Substitutions in a nanobody against a Dabb family protein

A surface that mixes charged and greasy side chains poses a double problem. A binder gains by covering hydrocarbon, but every charge it pulls away from water needs a polar partner in return. The site on this target, a Dabb family protein from an Actinomycetes bacterium, was such a surface, with aspartates and arginines lying near isoleucines and leucines. Nothing was measured at the bench; all structures and effects on binding were computed.

The target sequence was: MFRHVVNFRWNSQSSPEHVAALEEALSGLPALLPELRRYSYGSDAGINEGNYEFAVVAEFDNAEGYLAYRDNDEHARIIQTHIAPYLDSRTVVQFDFND

The starting nanobody, 126 residues long, was: AVQLQASGGGFVQPGGSLRLSCAASGFTGFDPGGGWFRQAPGKEREFVSAIDGFYGDTYYADSVKGRFTISRDNSKNTVYLQMNSLRAEDTATYYCARGVYLRRSEFYDSSKYDVWGQGTQVTVSS

This is the structural model for those sequences.
Amino acid sequence: MFRHVVNFRWNSQSSPEHVAALEEALSGLPALLPELRRYSYGSDAGINEGNYEFAVVAEFDNAEGYLAYRDNDEHARIIQTHIAPYLDSRTVVQFDFND
Amino acid sequence: AVQLQASGGGFVQPGGSLRLSCAASGFTGFDPGGGWFRQAPGKEREFVSAIDGFYGDTYYADSVKGRFTISRDNSKNTVYLQMNSLRAEDTATYYCARGVYLRRSEFYDSSKYDVWGQGTQVTVSS
Repeated sequence: MFRHVVNFRWNSQSSPEHVAALEEALSGLPALLPELRRYSYGSDAGINEGNYEFAVVAEFDNAEGYLAYRDNDEHARIIQTHIAPYLDSRTVVQFDFND
Repeated sequence: AVQLQASGGGFVQPGGSLRLSCAASGFTGFDPGGGWFRQAPGKEREFVSAIDGFYGDTYYADSVKGRFTISRDNSKNTVYLQMNSLRAEDTATYYCARGVYLRRSEFYDSSKYDVWGQGTQVTVSS
């Protein structure tokens, strides 16, 4: 299996309304992407001060499934509308795993 | 407002090198990457190169592949164009641009960029 993990830190344009709209938009992706085996996302719980603010974890059978997700039109619209305008910083790790 | 300052142009002999810089100011965080276009007198503006700030993918016009390299420094909100093996046909005013987020098919299309720099002159001549 293949796991994609991304963390976001928001800029000053972000708001609770922005995060809610992002979560709603992300919730629509599993219906459009049969390659997406598991999809989890949410805001940081606030336990440690230095954490990033939001994470997305997506799982696929292989890296080709990730590329279909990356190149999907609705995913691109979500980035353009709900992520990029509000983004300060982004970190990513992608890896194969057995489960 | 986001403003772009292009610099690094000049006069160079054929086969020479120049490095263009496009510094952005007024961003409040993430810089989605940018593109370089060029325009010679009497010609239409043409795509040169672009870098995607979200995924880090790079794009080049066929005429510059293998000679030009685009890169970025997020800590400085700056996009660089390293131009090697310069030719007379590379003579043009070079413009940098930024968009919020461009799909892979949009990086070549100047109409998809929101913010433009003033340009920097590159002249390749003996």

Numbering runs sequentially along each chain and follows no antibody scheme. Residues belong to the binder unless identified as the target's. The binder met the site with its three variable loops, CDR1, CDR2 and CDR3. Each mutant carried two substitutions, chosen by a script, and was compared with its parent, the best design up to that point.

The first mutant combined Y55M and R103K. In CDR2, Y55 had rested against target R70, while R103 in CDR3 had formed a salt bridge with target D73 and touched target A76. The model suggested that the pair left affinity far lower than before. No reliable bound structure emerged. Methionine offers no oxygen to an arginine, which may have mattered, but the two changes could not be separated here.

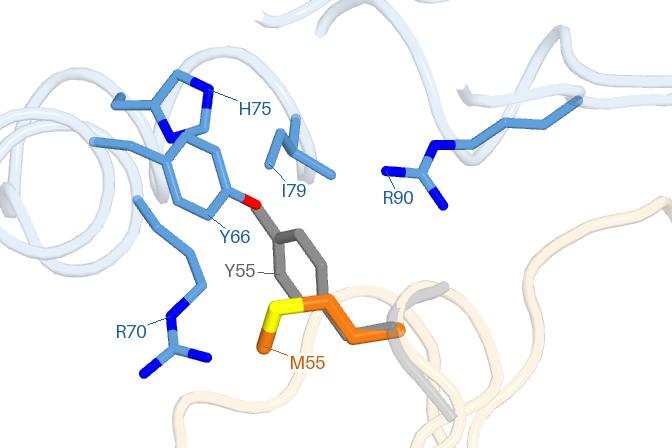
Y55M is overlaid on the parent's pose near target R70 and R90, with the old side chain gray, the new one orange and target residues blue. Only one of the repeated predictions is pictured each time, with dashes for its possible hydrogen bonds; the text counts only contacts that most of the models share.

Next came G29H and R103Y. G29 in CDR1 had only grazed target D88, and R103 had paired with target D73. If tested, this mutant was expected to come out about level with the parent, which was retained. H29 hydrogen-bonded to target D88, and Y103 to target D73 and the backbone of target D71. The neighboring R104 moved its salt bridge from target D71 to D73. The new bonds may simply have balanced those given up.

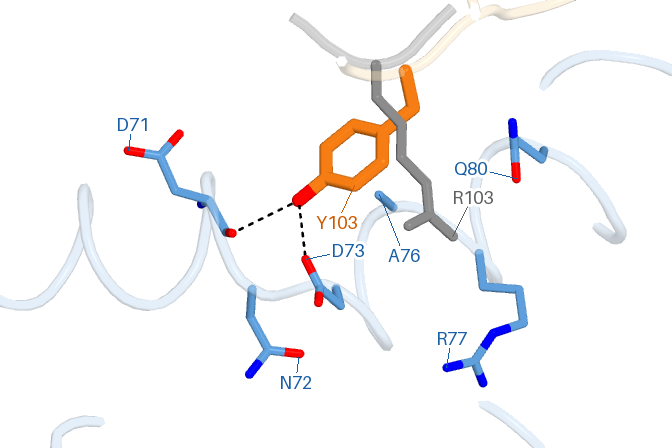
R103Y is shown beside target D71, D73 and A76.

F54L and Y101G replaced two aromatic residues. F54 in CDR2 had lain against target I79, I83, L87 and R90, and Y101 in CDR3 against target A76, I79 and Q80. Against the parent, the mutant lost heavily on predicted affinity. Its position on the target was uncertain. Shrinking one side chain and deleting the other probably left much of the hydrophobic patch uncovered.

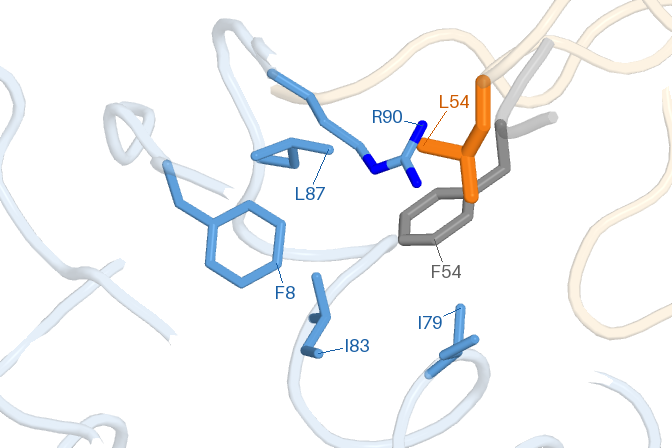
F54L is overlaid on the parent's pose among target I79, I83, L87 and R90.

G29A and R103K altered the glycine near target D88 and the arginine bridging to target D73. Affinity appeared higher than the parent's in the prediction, and both substitutions were carried forward. A29 touched target P85, while K103 kept the salt bridge and lay against target D71 and A76. Elsewhere, D52 gained a salt bridge with target R70 and V100 left target P85. Lysine preserved a positive charge beside two aspartates, and its smaller tip may have fitted better, although alanine could also have contributed.

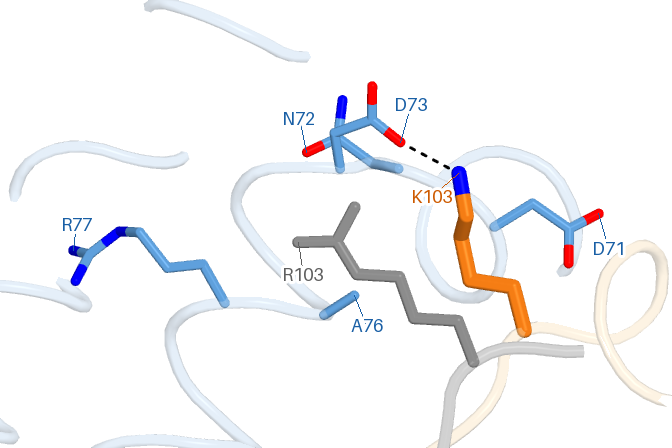
R103K is shown with target D71, D73 and A76.

On this new parent, F54L was paired with L102F. F54 had contacted target I79, L87 and R90, whereas L102 in CDR3 had no steady partner. The calculation put affinity far below its previous level and gave no trustworthy complex. Both mutants containing F54L had now fared badly, suggesting that leucine, though hydrophobic, could not replace a broad ring. In neither was it the only change.

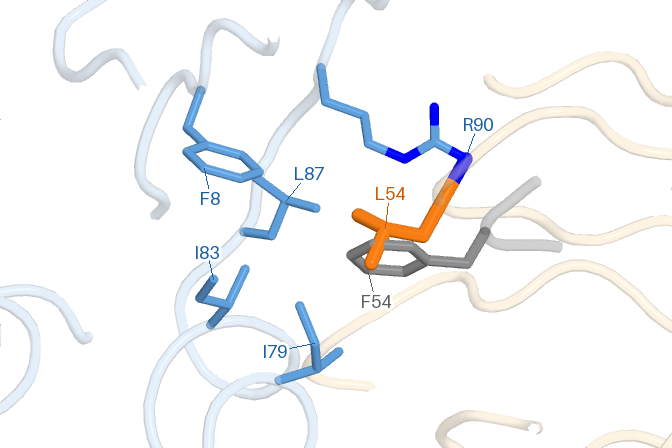
F54L is shown among target I79, I83, L87 and R90.

F30T and Y55F changed a CDR1 ring that touched target L87 and the tyrosine lying against target R70 and R90. In an assay, this mutant would be expected to finish far behind the parent. It could not be placed with confidence. Threonine offers a leucine less nonpolar surface, and phenylalanine lacks the hydroxyl that may suit nearby arginines, so either loss could have been responsible.

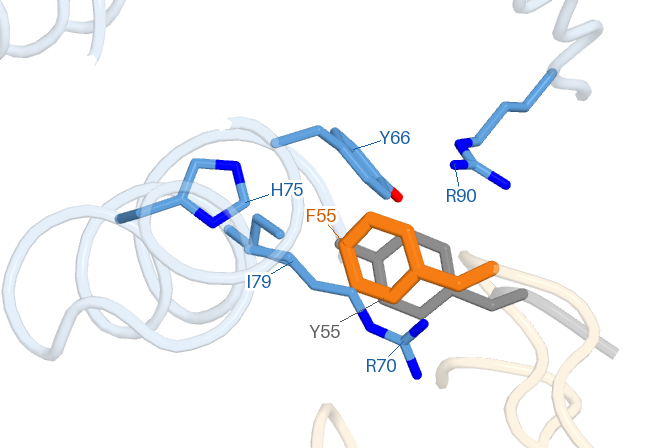
Y55F is shown near target Y66, R70 and R90.

F54W and D57E both fell in CDR2, where F54 had covered target I79, L87 and R90 and D57 had formed a salt bridge with target R70. The mutant beat the parent on computed affinity and took its place. W54 kept the old contacts, including a backbone hydrogen bond to target R90, and also reached target I83 and A84. E57 maintained the bridge to target R70, although D52 lost its own. Fuller coverage of the hydrophobic patch by the larger ring was a plausible reason, but its effect was not isolated.

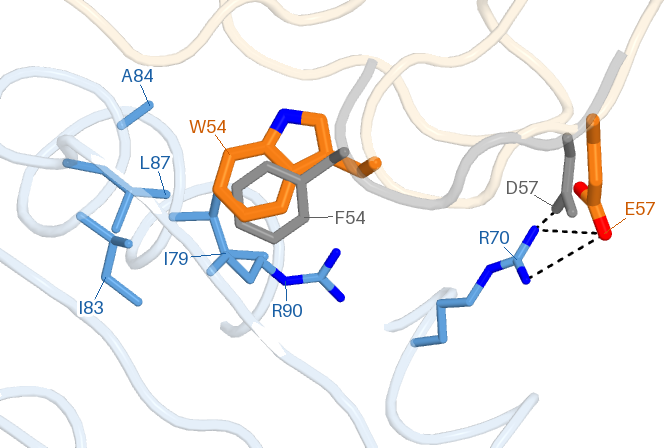
F54W and D57E are shown with target R70, I79, I83, A84, L87 and R90.

F30L and Y101E followed. F30 had leaned on target L87, and Y101 on target A76, I79 and Q80, with a backbone hydrogen bond to the last. Compared with the parent's, the modelled affinity seemed much lower. No dependable binding arrangement was found. Burying a carboxylate against alanine and isoleucine is costly, and the target's nearby aspartates may have added repulsion. Losing the ring at position 30 could have hurt too.

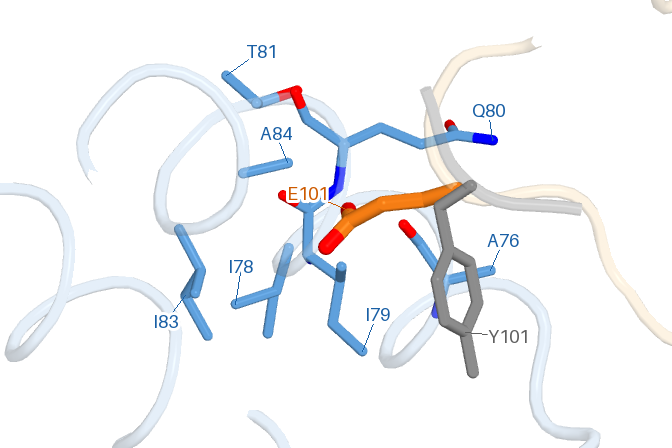
Y101E is overlaid on the parent's pose beside target A76, I79 and Q80.

D31F and Y55D replaced a CDR1 aspartate with no lasting contact and the tyrosine resting on target R70. The model indicated that these raised affinity, and the mutant became the parent. F31 touched target L87, and D55 formed a salt bridge with target R70. That arginine also regained D52, lost E57, and acquired hydrogen bonds with Y101 and L102 involving backbone atoms. Both substitutions made chemical sense, with hydrocarbon facing a leucine and an acid facing an arginine, so either or both may have helped.

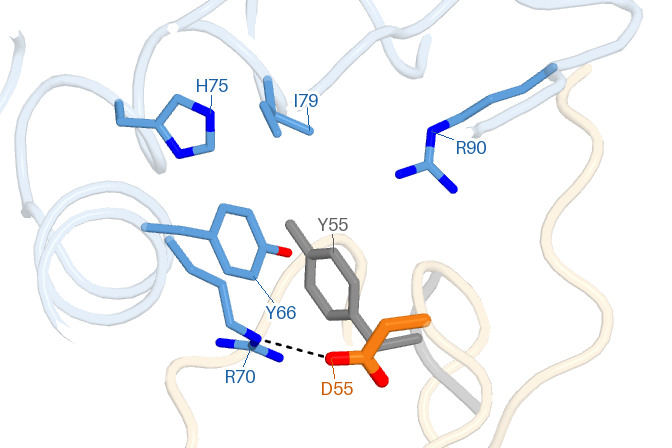
Y55D is shown near target Y66, R70 and R90.

T28R was then combined with R104Q. T28 in CDR1 had brushed target P85. R104 in CDR3 had stretched along target L67, R70 and D71, holding the aspartate through a salt bridge and a backbone hydrogen bond. The mutant was predicted to trail the parent badly if tested, and its bound structure was unresolved. Neutral glutamine cannot make that salt bridge, which offered the simplest explanation, though the added bulk at position 28 could not be excluded.

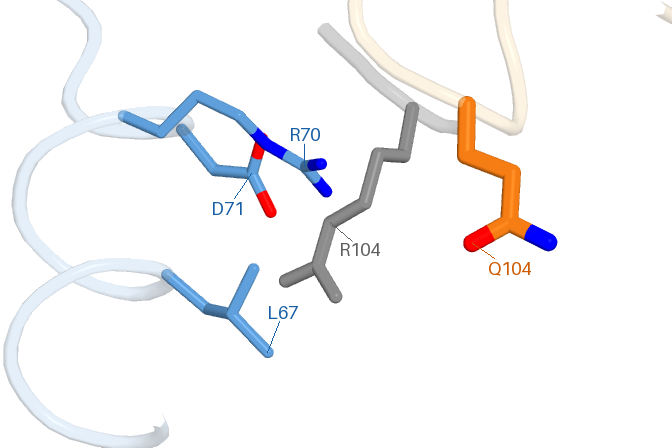
R104Q is shown with target L67, R70 and D71.

R104E and F107Q changed the same partner of target D71, along with a CDR3 ring that scarcely reached target R70. Against the parent, this pair lost by a wide margin on modelled affinity. There were no credible contacts to inspect. Glutamate would have turned attraction to the aspartate into repulsion, consistent with a preference for positive charge at position 104.

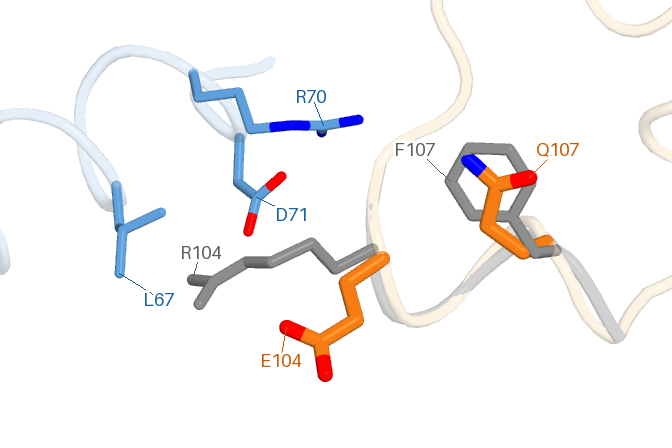
R104E and F107Q are overlaid on the parent's pose near target L67, R70 and D71.

F31P and Y101E removed two rings. F31 had touched target L87, while Y101 had covered target H75, A76 and I79 and made hydrogen bonds with target R70 and Q80. Predicted affinity looked far weaker than the parent's, with no settled placement. Glutamate again seemed a poor match for the largely nonpolar surface under position 101, and proline may also have distorted CDR1.

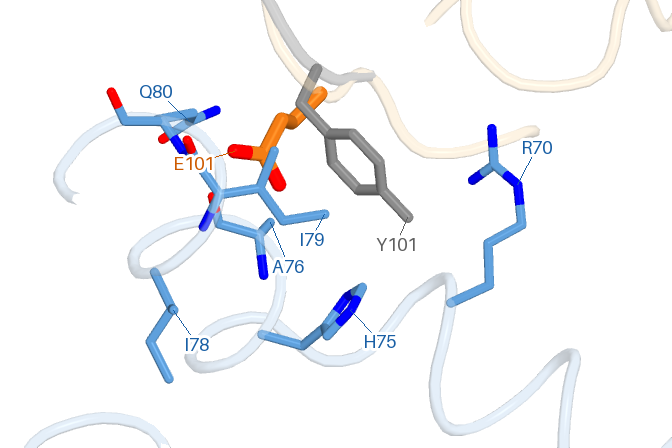
Y101E is overlaid on the parent's pose beside target H75, A76 and I79.

A29G and F31P both lay in CDR1, where A29 had skimmed target A84 and L87 and F31 had rested on that leucine. The model suggested that they lowered affinity, plainly though not drastically. G29 made only glancing contact with target L87, D88 and S89, and P31 found no steady partner. The lost ring contact or proline's restricted backbone could have accounted for the decline.

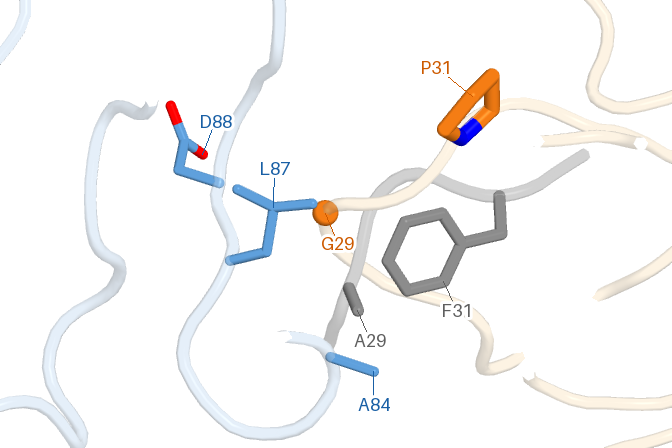
A29G and F31P are shown with target A84, L87 and D88.

In the mutant carrying F31K and L102V, the replaced residues had touched target L87 and made a backbone hydrogen bond to target R70, respectively. A test would be expected to place it well behind the parent. The complex could not be modelled reliably. Lysine would have brought a charge toward a leucine, while valine, which branches close to the backbone, might have reshaped CDR3.

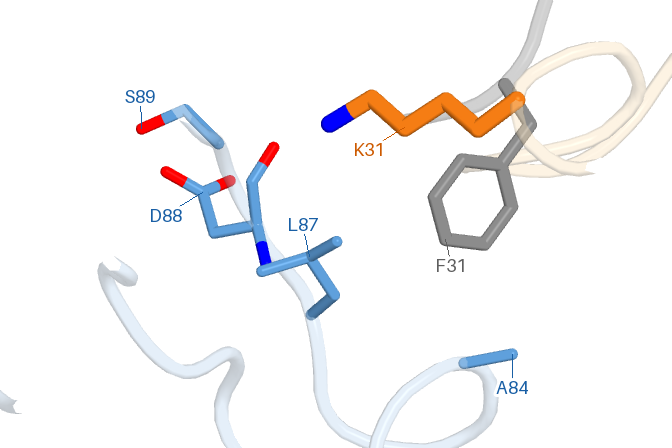
F31K is overlaid on the parent's pose near target A84, L87 and D88.

T28N and Y101Q introduced two amides. T28 had lain just within reach of target P85, and Y101 had spanned target H75, A76 and I79 while hydrogen-bonding to the backbone of target R70. The mutant lost decisively to the parent on computed affinity and had no convincing bound geometry. Because glutamine is neutral, this suggested that position 101 needed the tyrosine's ring or reach, beyond merely avoiding negative charge.

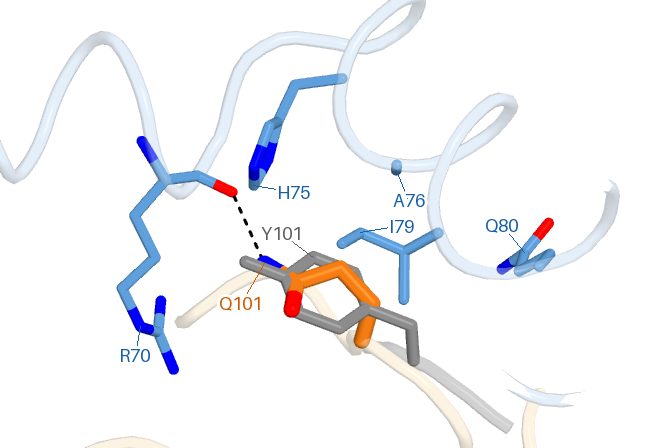
Y101Q is shown with target R70, H75, A76 and I79.

W54Y and V100Q altered the tryptophan covering target I79, I83, A84, L87 and R90 and a CDR3 valine touching target Q80. By prediction, affinity fell far short of the parent's. The binding mode remained uncertain. Tyrosine is smaller than tryptophan and might have pushed a hydroxyl into the greasy patch, although the change at position 100 may have shared the blame.

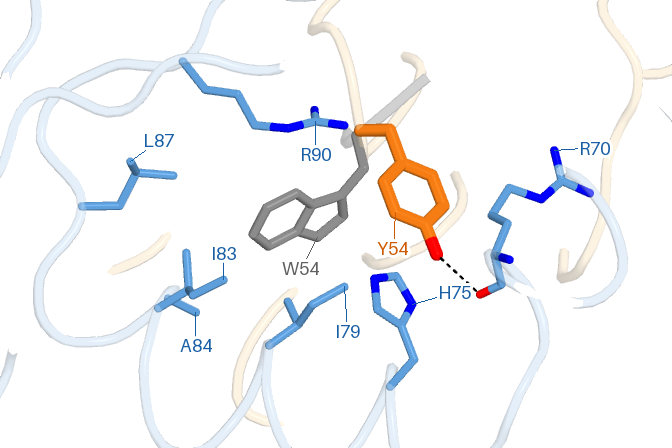
W54Y is shown among target I79, I83, A84, L87 and R90.

A29G was also tried with E57Y. A29 had made slight contact with target A84 and L87, and E57 by now had no steady partner. The model pointed to higher affinity than before, so both substitutions were kept. G29 only grazed target L87 and D88, and Y57 made no lasting contact, so their own contacts did not explain the gain. However, F30 gained backbone-to-backbone hydrogen bonds with target L87 and D88. Glycine may have let the loop settle, but it had also appeared in a losing mutant with F31P, so any benefit probably depended on its neighbors.

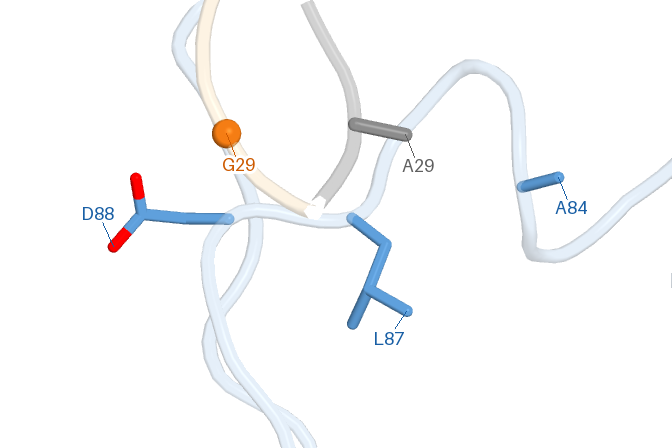
A29G is shown beside target A84, L87 and D88.

Y101N and K103Y replaced the tyrosine lying on target R70, A76 and I79 and the lysine bridging to target D73. If assayed, this mutant was expected to come out far behind its parent. No clear bound structure was obtained. Tyrosine at position 103 had been tolerated in an earlier background, so suspicion fell mainly on the short, polar asparagine at position 101.

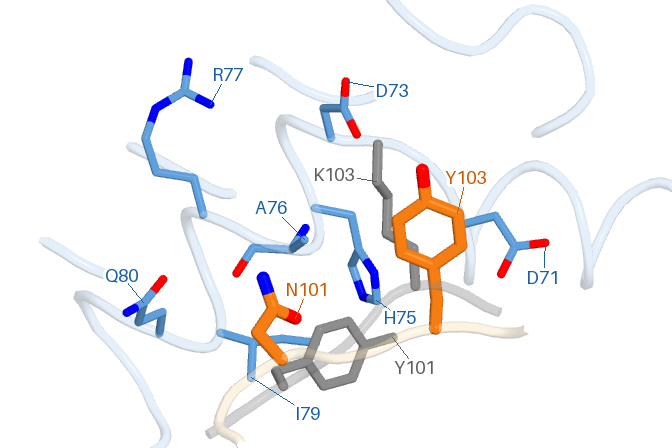
Y101N and K103Y are shown with target D71, D73, A76 and I79.

The best design overall was the mutant that added A29G and E57Y, and it was predicted to bind far better than the starting nanobody, with a confidently modelled interface. Its net substitutions were D31F, F54W, Y55D, D57Y and R103K, position 29 having returned to glycine.

Its sequence was: AVQLQASGGGFVQPGGSLRLSCAASGFTGFFPGGGWFRQAPGKEREFVSAIDGWDGYTYYADSVKGRFTISRDNSKNTVYLQMNSLRAEDTATYYCARGVYLKRSEFYDSSKYDVWGQGTQVTVSS

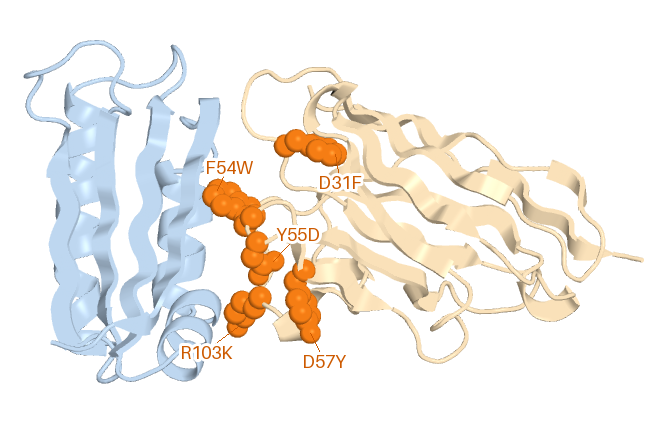
The whole final complex is shown with the target pale blue, the binder pale orange and the side chains that differ from the start as orange spheres.

Since substitutions always came in pairs, the preferences of single positions remained inferences. The predictions favored two aromatic anchors: tryptophan at 54 over target I79, I83, A84 and L87, and tyrosine at 101 over target A76 and I79. Around these they favored complementary charges, with aspartates at 52 and 55 facing target R70, lysine at 103 facing target D73, and arginine at 104 facing target D71. In CDR1 they favored F30, with its backbone bonded to target L87 and D88, and phenylalanine at 31, although that ring was not among the final contacts. They argued against smaller or more polar replacements for either anchor, loss of the CDR1 rings, a nonpolar side chain at 55, and a neutral or acidic one at 104.